# Editing a minibinder against a DUF4435 protein

The target is a DUF4435 domain-containing protein from Aeromonas.

Target sequence: MNSLSYSMEAQNILNLFYNTNYVVYVEGKDDIPFWENLFCKFTTLMVEIQDVGSCNELNKYIDRIISGELSSVIVACDSDFTLFEQYKSHPKIIRTFGHSIENTLISEQTITKVIQSLGRIPNKNVPKEDILNWLNHIDSSTYKLTMLEIFNYVNKCGLSILGDNCSKLTVSRTSPTLCPEKIDALLDSFNINIDSDFQTKTNHILHSKNMRLFNYLRGHFLFSATLKFITSEVRKYDGKISLSKDALFTALLLAFETSLNSSHNEFQYYRSCFEQIEPINQCA

Starting binder: SEEAREQRIRDIRQAFELLKHHVRKDFRDVKSSKRSPKSTRKLIRPLINRAKRFPKNFKRLLRKALSQ

Predicted structure:
């Protein structure tokens, strides 16, 4: 899409062709069903959700919303690490609670539902303690790496710390368990000592928002690890199962839809985000 | 003013061109997917039906702008 070839006034008219209150721009196609679910859950707004294909394109819309030039447009996107900058919020820019959509989709509750469904077993037979122990393992194992990621972002160090795939850091190719020695070796390779003042400031920001550092583990890394874990667990019941990334994303999305209620720890965050969006005149 | 009315009409025309880019993208995305021809036709039909409304909205927006 080439939005910069068209006037701001033209972009503010587009919703009228769709008979919607807003056009909502998101980064990619996989984001559309996630954000559509949230708009349906928390608003009565009519929206047209369109992907723009890249983060760079999405940022152009963000800038135009902040400047006030775009009034009939919403952006819904991953937070990435923007929480740790002095970033101005705007009611028409909605960001994920944690690093990305995957962080919202992945919880003990959604993992339980996916294992139950794929394993075709009663809920009581799902090993919920093993799921919690695994999540705690990922949390503790990646803590220093996530802190380094935030440091890298804030200080513009330009490093590549975690990739999208956890396999380089697991005990073995098929294991969902992260290897402490590989993690320590990776940390040591950057030769960076993060001072205590930075860590204290970062933890203060998180605490003020009722967030944990785990919420800011790179979403694709977490998703990669979750794929290994769920595959390993389900293979206990169906040894021939093969679970693709697309199948897992869809399963987590469906499980998330039924898990998002007032007891979900991110419910009030998203509710407050969507409550700030005022309806505008839609096409009569 | 006449100048403001003419600018609004130009903006509506530009918005329609932008809409066409969105529609073309939607069709390309369905056609570029690894799906059977039967599945592709089922996905394209709702896009066609929705797109039939856009010229009517264009005409309505133009009429409203001309009456101002």
């Amino acid at each position: 899409m080439n939005s910069l070839s068209y006037s701001m006034e033209a972009q503010n008219i587009l919703n009228l062709f769709y008979n919607t209150n807003y056009v909502v721009y998101v980064e990619g196609k996989d984001d559309i069903p996630f954000w559509e679910n949230l708009f349906c859950k928390f608003t009565t707004l009519m929206v047209e959700i369109q992907d723009v294909g890249s983060c760079n394109e999405l940022n152009k819309y963000i800038d135009r919303i902040i400047s006030g030039e775009l009034s009939s447009v919403i952006v819904a996107c991953d937070s990435d690490f923007t929480l740790f900058e002095q970033y101005k919020s705007h009611p028409k820019i909605i960001r994920t609670f944690g690093h990305s959509i995957e962080n919202t989709l992945i919880s003990e509750q959604t993992i339980t539902k996916v294992i139950q469904s794929l394993g075709r077993i009663p809920n009581k037979n799902v090993p919920k303690e093993d799921i919690l122990n695994w999540l705690n393992h990922i949390d503790s194992s990646t803590y220093k790496l996530t802190m380094l990621e935030i440091f890298n972002y804030v200080n513009k160090c330009g490093l590549s710390i975690l990739g999208d795939n956890c396999s380089k850091l697991t005990v073995s190719r098929t294991s969902p368990t992260l290897c402490p020695e590989k993690i320590d070796a990776l940390l040591d390779s950057f030769n960076i000592n993060i001072d205590s003042d930075f860590q204290t400031k970062t933890n203060h920001i998180l605490h003020s928002k009722n967030m944990r550092l785990f919420n800011y583990l790179r979403g694709h890394f977490l998703f990669s690890a979750t794929l290994k874990f769920i595959t390993s667990e389900v293979r206990k019941y169906d040894g021939k199962i093969s679970l693709s990334k697309d199948a897992l994303f869809t399963a987590l999305l469906l499980a998330f839809e039924t898990s998002l209620n007032s007891s979900h720890n991110e419910f009030q965050y998203y509710r407050s985000c969507f409550e700030q969006i005022e309806p505008i005149n839609q096409c009569a | 003013s006449e100048e403001a009315r003419e600018q609004r009409i130009r903006d509506i025309r530009q918005a329609f061109e932008l809409l066409k880019h969105h529609v073309r993208k939607d069709f390309r995305d369905v056609k570029s997917s690894k799906r059977s021809p039967k599945s592709t036709r089922k996905l394209i039909r709702p896009l066609i039906n929705r797109a039939k409304r856009f010229p009517k909205n264009f005409k309505r927006l133009l009429r409203k702008a001309l009456s101002q």

All structures and binding outcomes here are computed predictions, not laboratory measurements.

## L to W at position 19

Is this mutant predicted to be stickier than the incumbent, the best binder so far?

Result: No, far less sticky. In the binder's first helix, L19 nestles against target L14, F17 and Y18. The mutant cannot be placed reliably, perhaps because tryptophan is too bulky here.

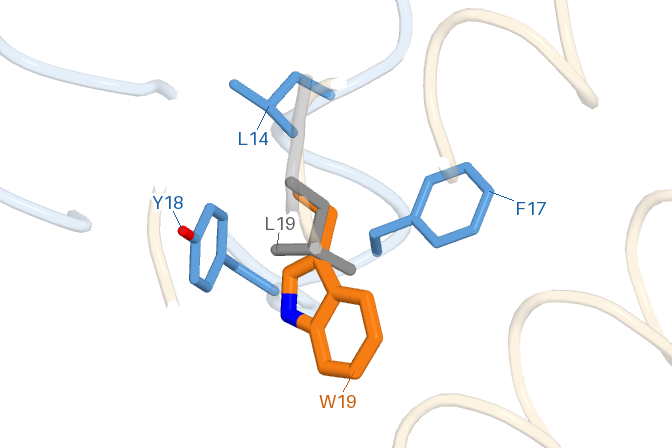
L to W at position 19 beside target L14, F17 and Y18, with the old side chain gray, the new orange and target residues blue. In every panel, a dashed line is a polar contact in that particular model; the text counts only contacts that most of the models share.

## K to E at position 25

True or false: this edit strengthens predicted binding.

Result: False; it weakens sharply. Binder K25, in the first helix, forms a salt bridge with target D51, despite lying near target K29. Reversing the charge probably makes that bridge a repulsion, and no dependable complex emerges.

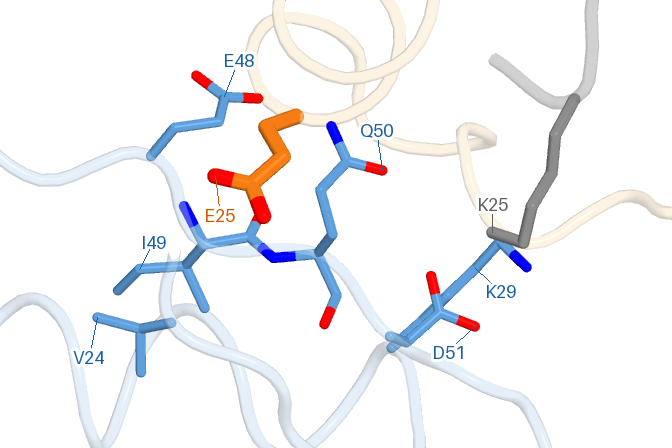
K to E at position 25, overlaid on the earlier pose near target K29 and D51.

## Q to E at position 14

Would you expect this mutant to attach better?

Result: Yes, it is predicted to attach better and becomes the incumbent. Like Q14, binder E14 hydrogen-bonds to target S7 and its backbone, but it also rests against target Y6, S7 and A10. This snugger fit may outweigh binder E17 losing its hold on target Y6.

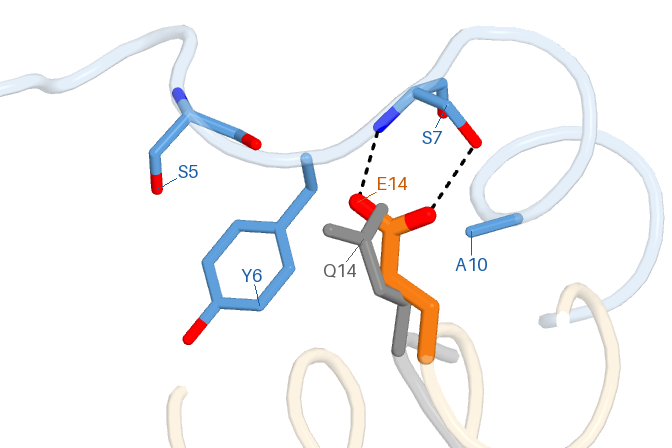
Q to E at position 14 beside target Y6, S7 and A10.

## L to Y at position 18

Claim: mutant and incumbent bind about equally in the model. True or false?

Result: False; the mutant is predicted to bind far worse. Binder L18 sits among target Y6, Q11 and L14. A rigid ring with a polar tip may not fit there, and the mutant's placement is uncertain.

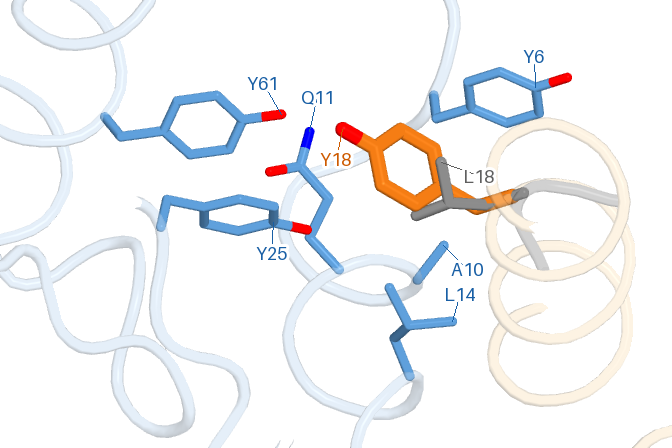
L to Y at position 18, overlaid near target Y6, Q11 and L14.

## E to D at position 14, F to M at 54, F to L at 58

Do these edits make the modelled binder stickier?

Result: No, much less sticky. The shorter D14 may not reach target S7, while the second helix gives up F54 and F58, rings that touch target F17. No trustworthy complex forms, and blame cannot be apportioned.

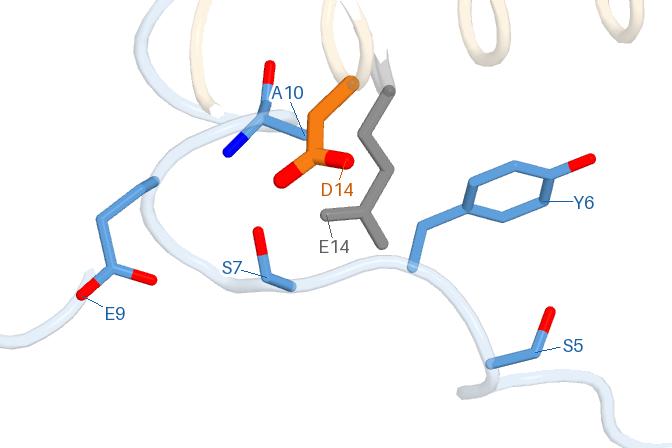
E to D at position 14, overlaid near target Y6, S7 and A10.

## R to E at position 8

True or false: this edit improves computed binding.

Result: False; it gets much weaker, with no reliable placement. Early in the first helix, binder R8 leans on target I13, which hardly explains so large a loss. Repulsion from target E9 is one possibility.

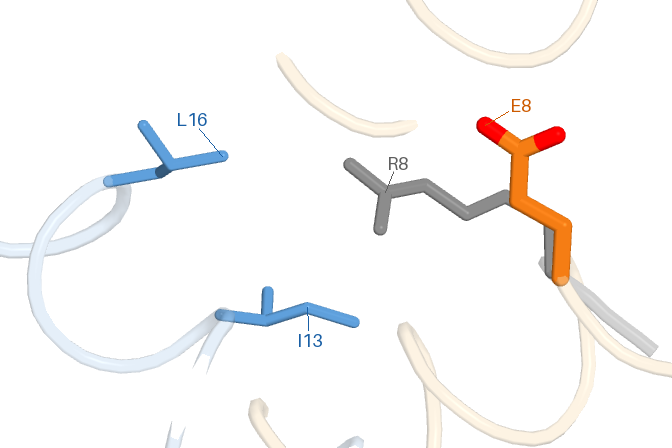
R to E at position 8, overlaid near target I13 and L16.

## R to K at position 50

Can you say whether the binder now attaches better?

Result: It is predicted to attach about as before, so the incumbent stays. In the second helix, K50 preserves the salt bridge to target E48 but drops R50's contact with target Y18. A new hydrogen bond from binder N57 to target N19 may compensate.

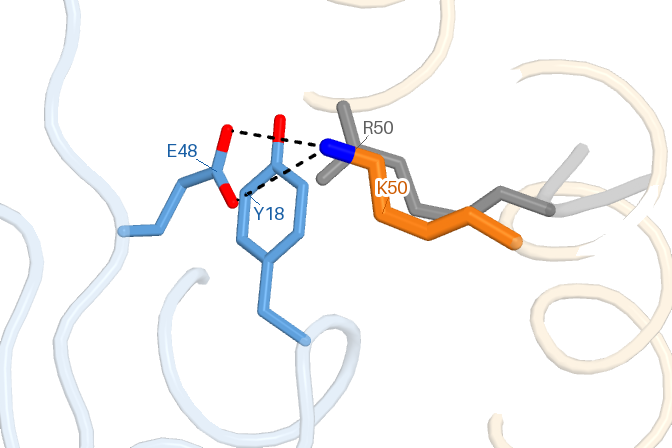
R to K at position 50 beside target Y18 and E48.

## D to F at position 11, E to D at 17, L to A at 19

Claim: this mutant roughly matches the incumbent. True or false?

Result: False; it is predicted to bind better, and all three edits carry forward. Binder F11 lies against target E9 without D11's like charge, plausibly easing repulsion. D17, like E17, only grazes target Y6. A19 keeps target F17 but releases L14 and Y18, and binder H21 gains contact with target M1. No edit can be credited alone.

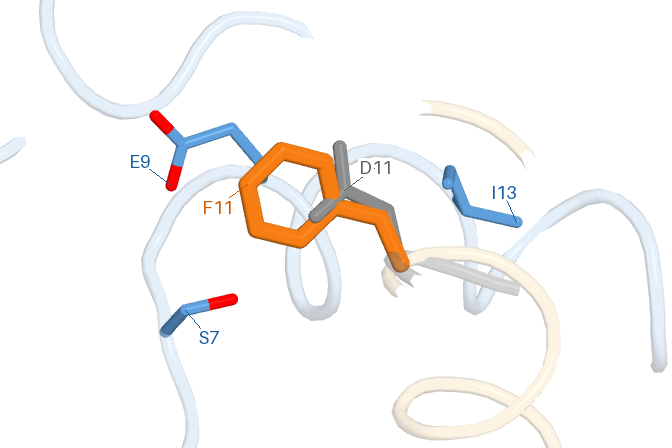
D to F at position 11 beside target S7, E9 and I13.

## L to M at position 18, A to H at 19, L to F at 61

Is this mutant expected to be stickier?

Result: No, far less so. Binder M18 and F61 keep their predecessors' partners, and H19 adds target Y18. However, binder H22 loses target L14 and its hydrogen bond to target Y25, while binder H21 leaves target Y6. Larger side chains may displace this stretch of helix, though the culprit is unclear.

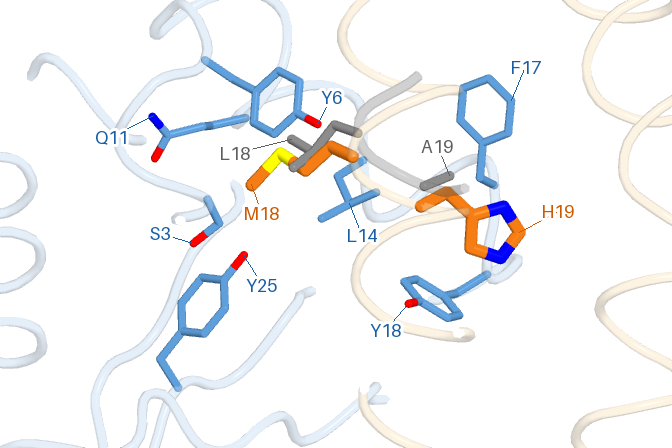
L to M at position 18 and A to H at 19 beside target L14, F17 and Y18.

## R to K at position 50, with F11, D17 and A19 present

True or false: the edit strengthens predicted binding in this background.

Result: True, and the mutant becomes the incumbent. This time binder K50 keeps target Y18 and lies along target E48 while bridging to it. Binder N57 again bonds to target N19, and binder F11 reaches target S7. An edit's value apparently depends on the surrounding sequence.

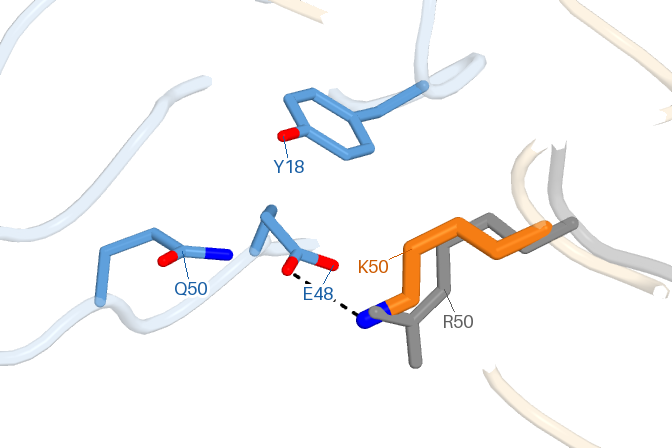
R to K at position 50 beside target Y18, E48 and Q50.

## A to E at position 15, D to Y at 17, F to Y at 58

Would you expect better attachment after these edits?

Result: No, predicted attachment is far poorer, with no convincing complex. Binder A15 tucks against target A10, I13 and F17, where a charge would probably be unwelcome. The tyrosines, facing target Y6 and F17, could also contribute.

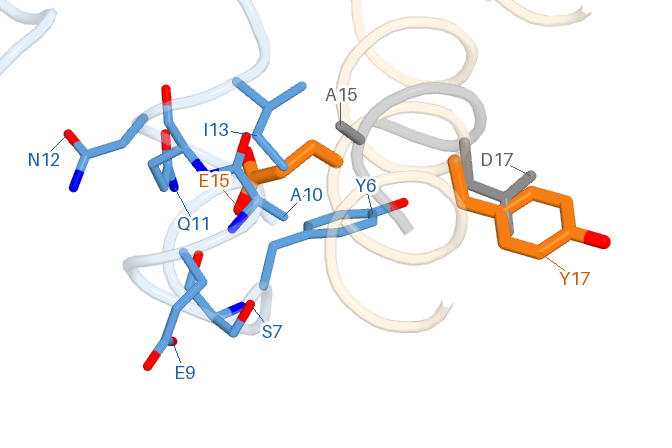
A to E at position 15 and D to Y at 17, overlaid near target Y6, A10 and I13.

## Q to A at position 68

Claim: predicted binding stays about equal. True or false?

Result: True, and the incumbent stays. Neither residue at the binder's tail makes lasting contact with the target.

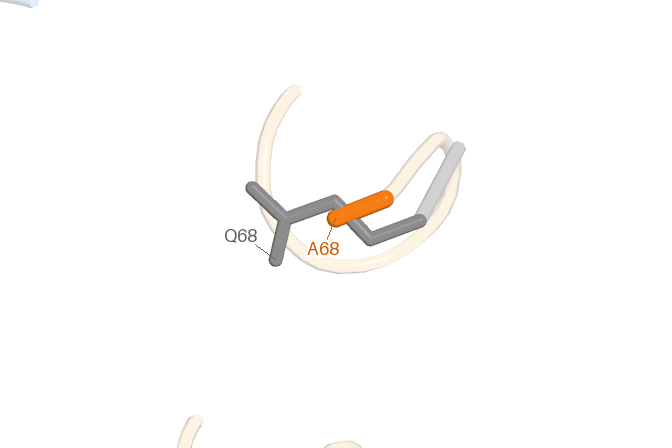
Q to A at position 68, with no target residue close enough to draw.

## E to L at position 14, A to T at 15, R to H at 53

Does the model find this mutant stickier?

Result: No, much less sticky, and its position is unresolved. Binder L14's side chain cannot hydrogen-bond to target S7, and branched T15 may crowd a tight spot. Binder R53 only brushes target Y18 and N19, making it a less likely cause.

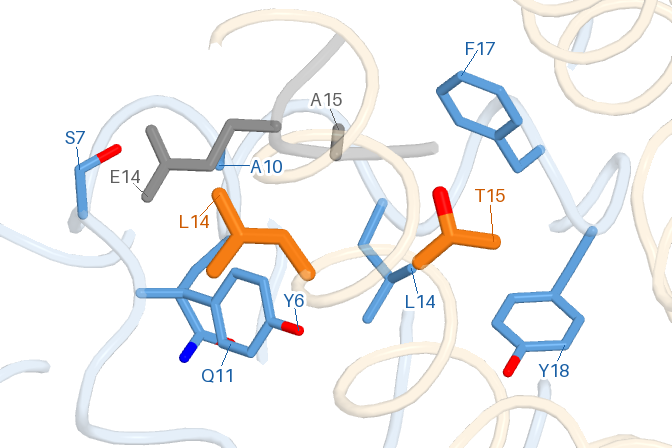
E to L at position 14 and A to T at 15, overlaid near target S7, A10 and F17.

## I to Y at position 12, F to Y at 58, R to Y at 60

True or false: these edits strengthen modelled binding.

Result: False; it weakens greatly. Binder Y12 presses more firmly on target I13, Y58 still meets target F17, and Y60 loses R60's contact with target A284. These changes do not fully explain the drop, though Y58's hydroxyl may suit its greasy surroundings poorly.

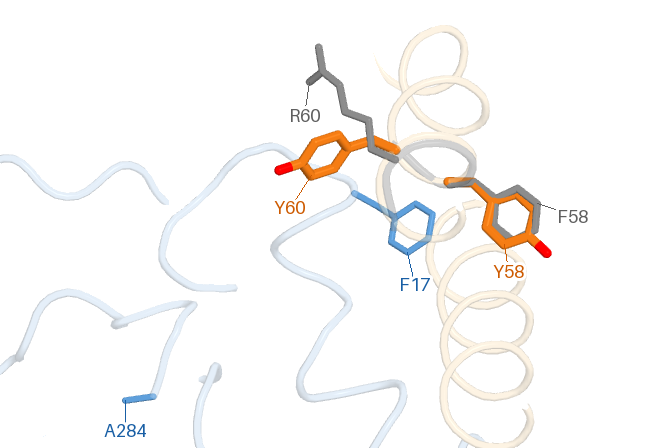
R to Y at position 60 and F to Y at 58, with target F17 and A284.

## H to G at position 22, D to V at 26, K to P at 64

Can you say whether this mutant attaches better?

Result: It is predicted to attach far less well, without a settled arrangement. Binder H22 touches target L14 and Q50 and hydrogen-bonds to target Y25, while binder D26 bridges to target K29. The replacements can make neither bond. Glycine and proline also destabilize helices, so even peripheral position 64 may matter.

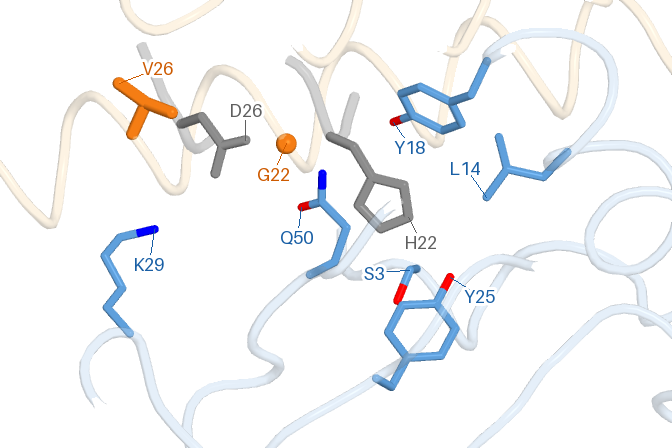
H to G at position 22 and D to V at 26, overlaid near target Y25 and K29.

## R to M at position 53

Claim: this mutant and the incumbent bind similarly in the model. True or false?

Result: True, so the edit is not kept. Binder M53 settles against target Y18, which R53 only skims, but binder F11 loses target S7, perhaps cancelling any gain.

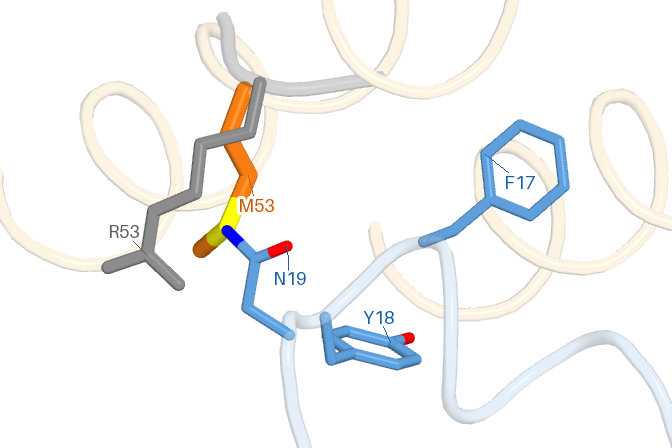
R to M at position 53 beside target F17, Y18 and N19.

## D to E at position 29

Is this mutant predicted to be stickier?

Result: No, about equally sticky, and the incumbent stays. Either acid bridges to target K29 while lying near like-charged target D51, so the extra length seems to add little.

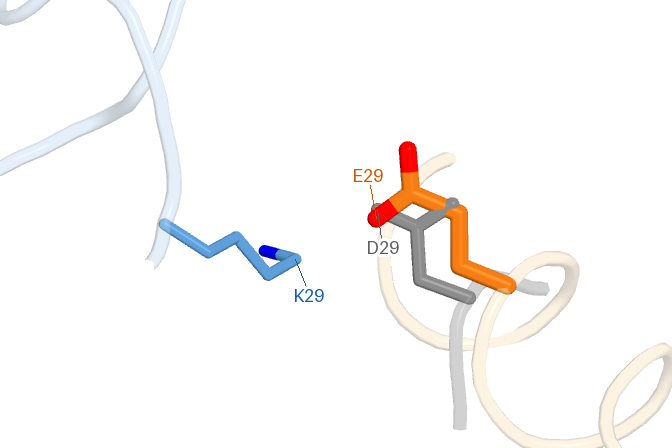
D to E at position 29 beside target K29.

## What the target wants

The best design is predicted to bind far better than the start. It carries D to F at position 11, Q to E at 14, E to D at 17, L to A at 19 and R to K at 50.

Final binder: SEEAREQRIRFIREAFDLAKHHVRKDFRDVKSSKRSPKSTRKLIRPLINKAKRFPKNFKRLLRKALSQ

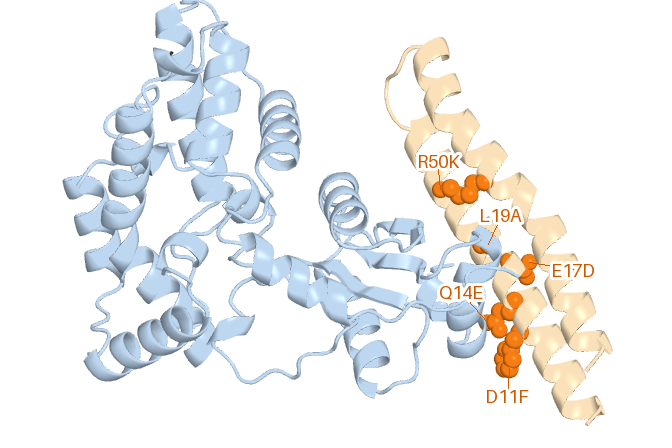
The final complex, with the target pale blue, the binder pale orange and side chains changed from the start as orange spheres.

The predictions favor a close, largely nonpolar fit around target F17, supplied by binder A15, F16, A19, F54, F58 and L61, with binder L18 against target L14. Around this patch, they favor binder E14 bonding to target S7, binder H22 bonding to target Y25, and positive residues at 25 and 50 facing target D51 and E48. Either acid serves at 29, opposite target K29, and binder positions 53 and 68 tolerate the edits tried.

They disfavor tryptophan at 19, tyrosine at 18, and glutamate at 8 or 25. The cases for F11, for keeping 15 and 19 small, and for retaining H22, F54 and F58 are more tentative, since they rest largely on combined edits.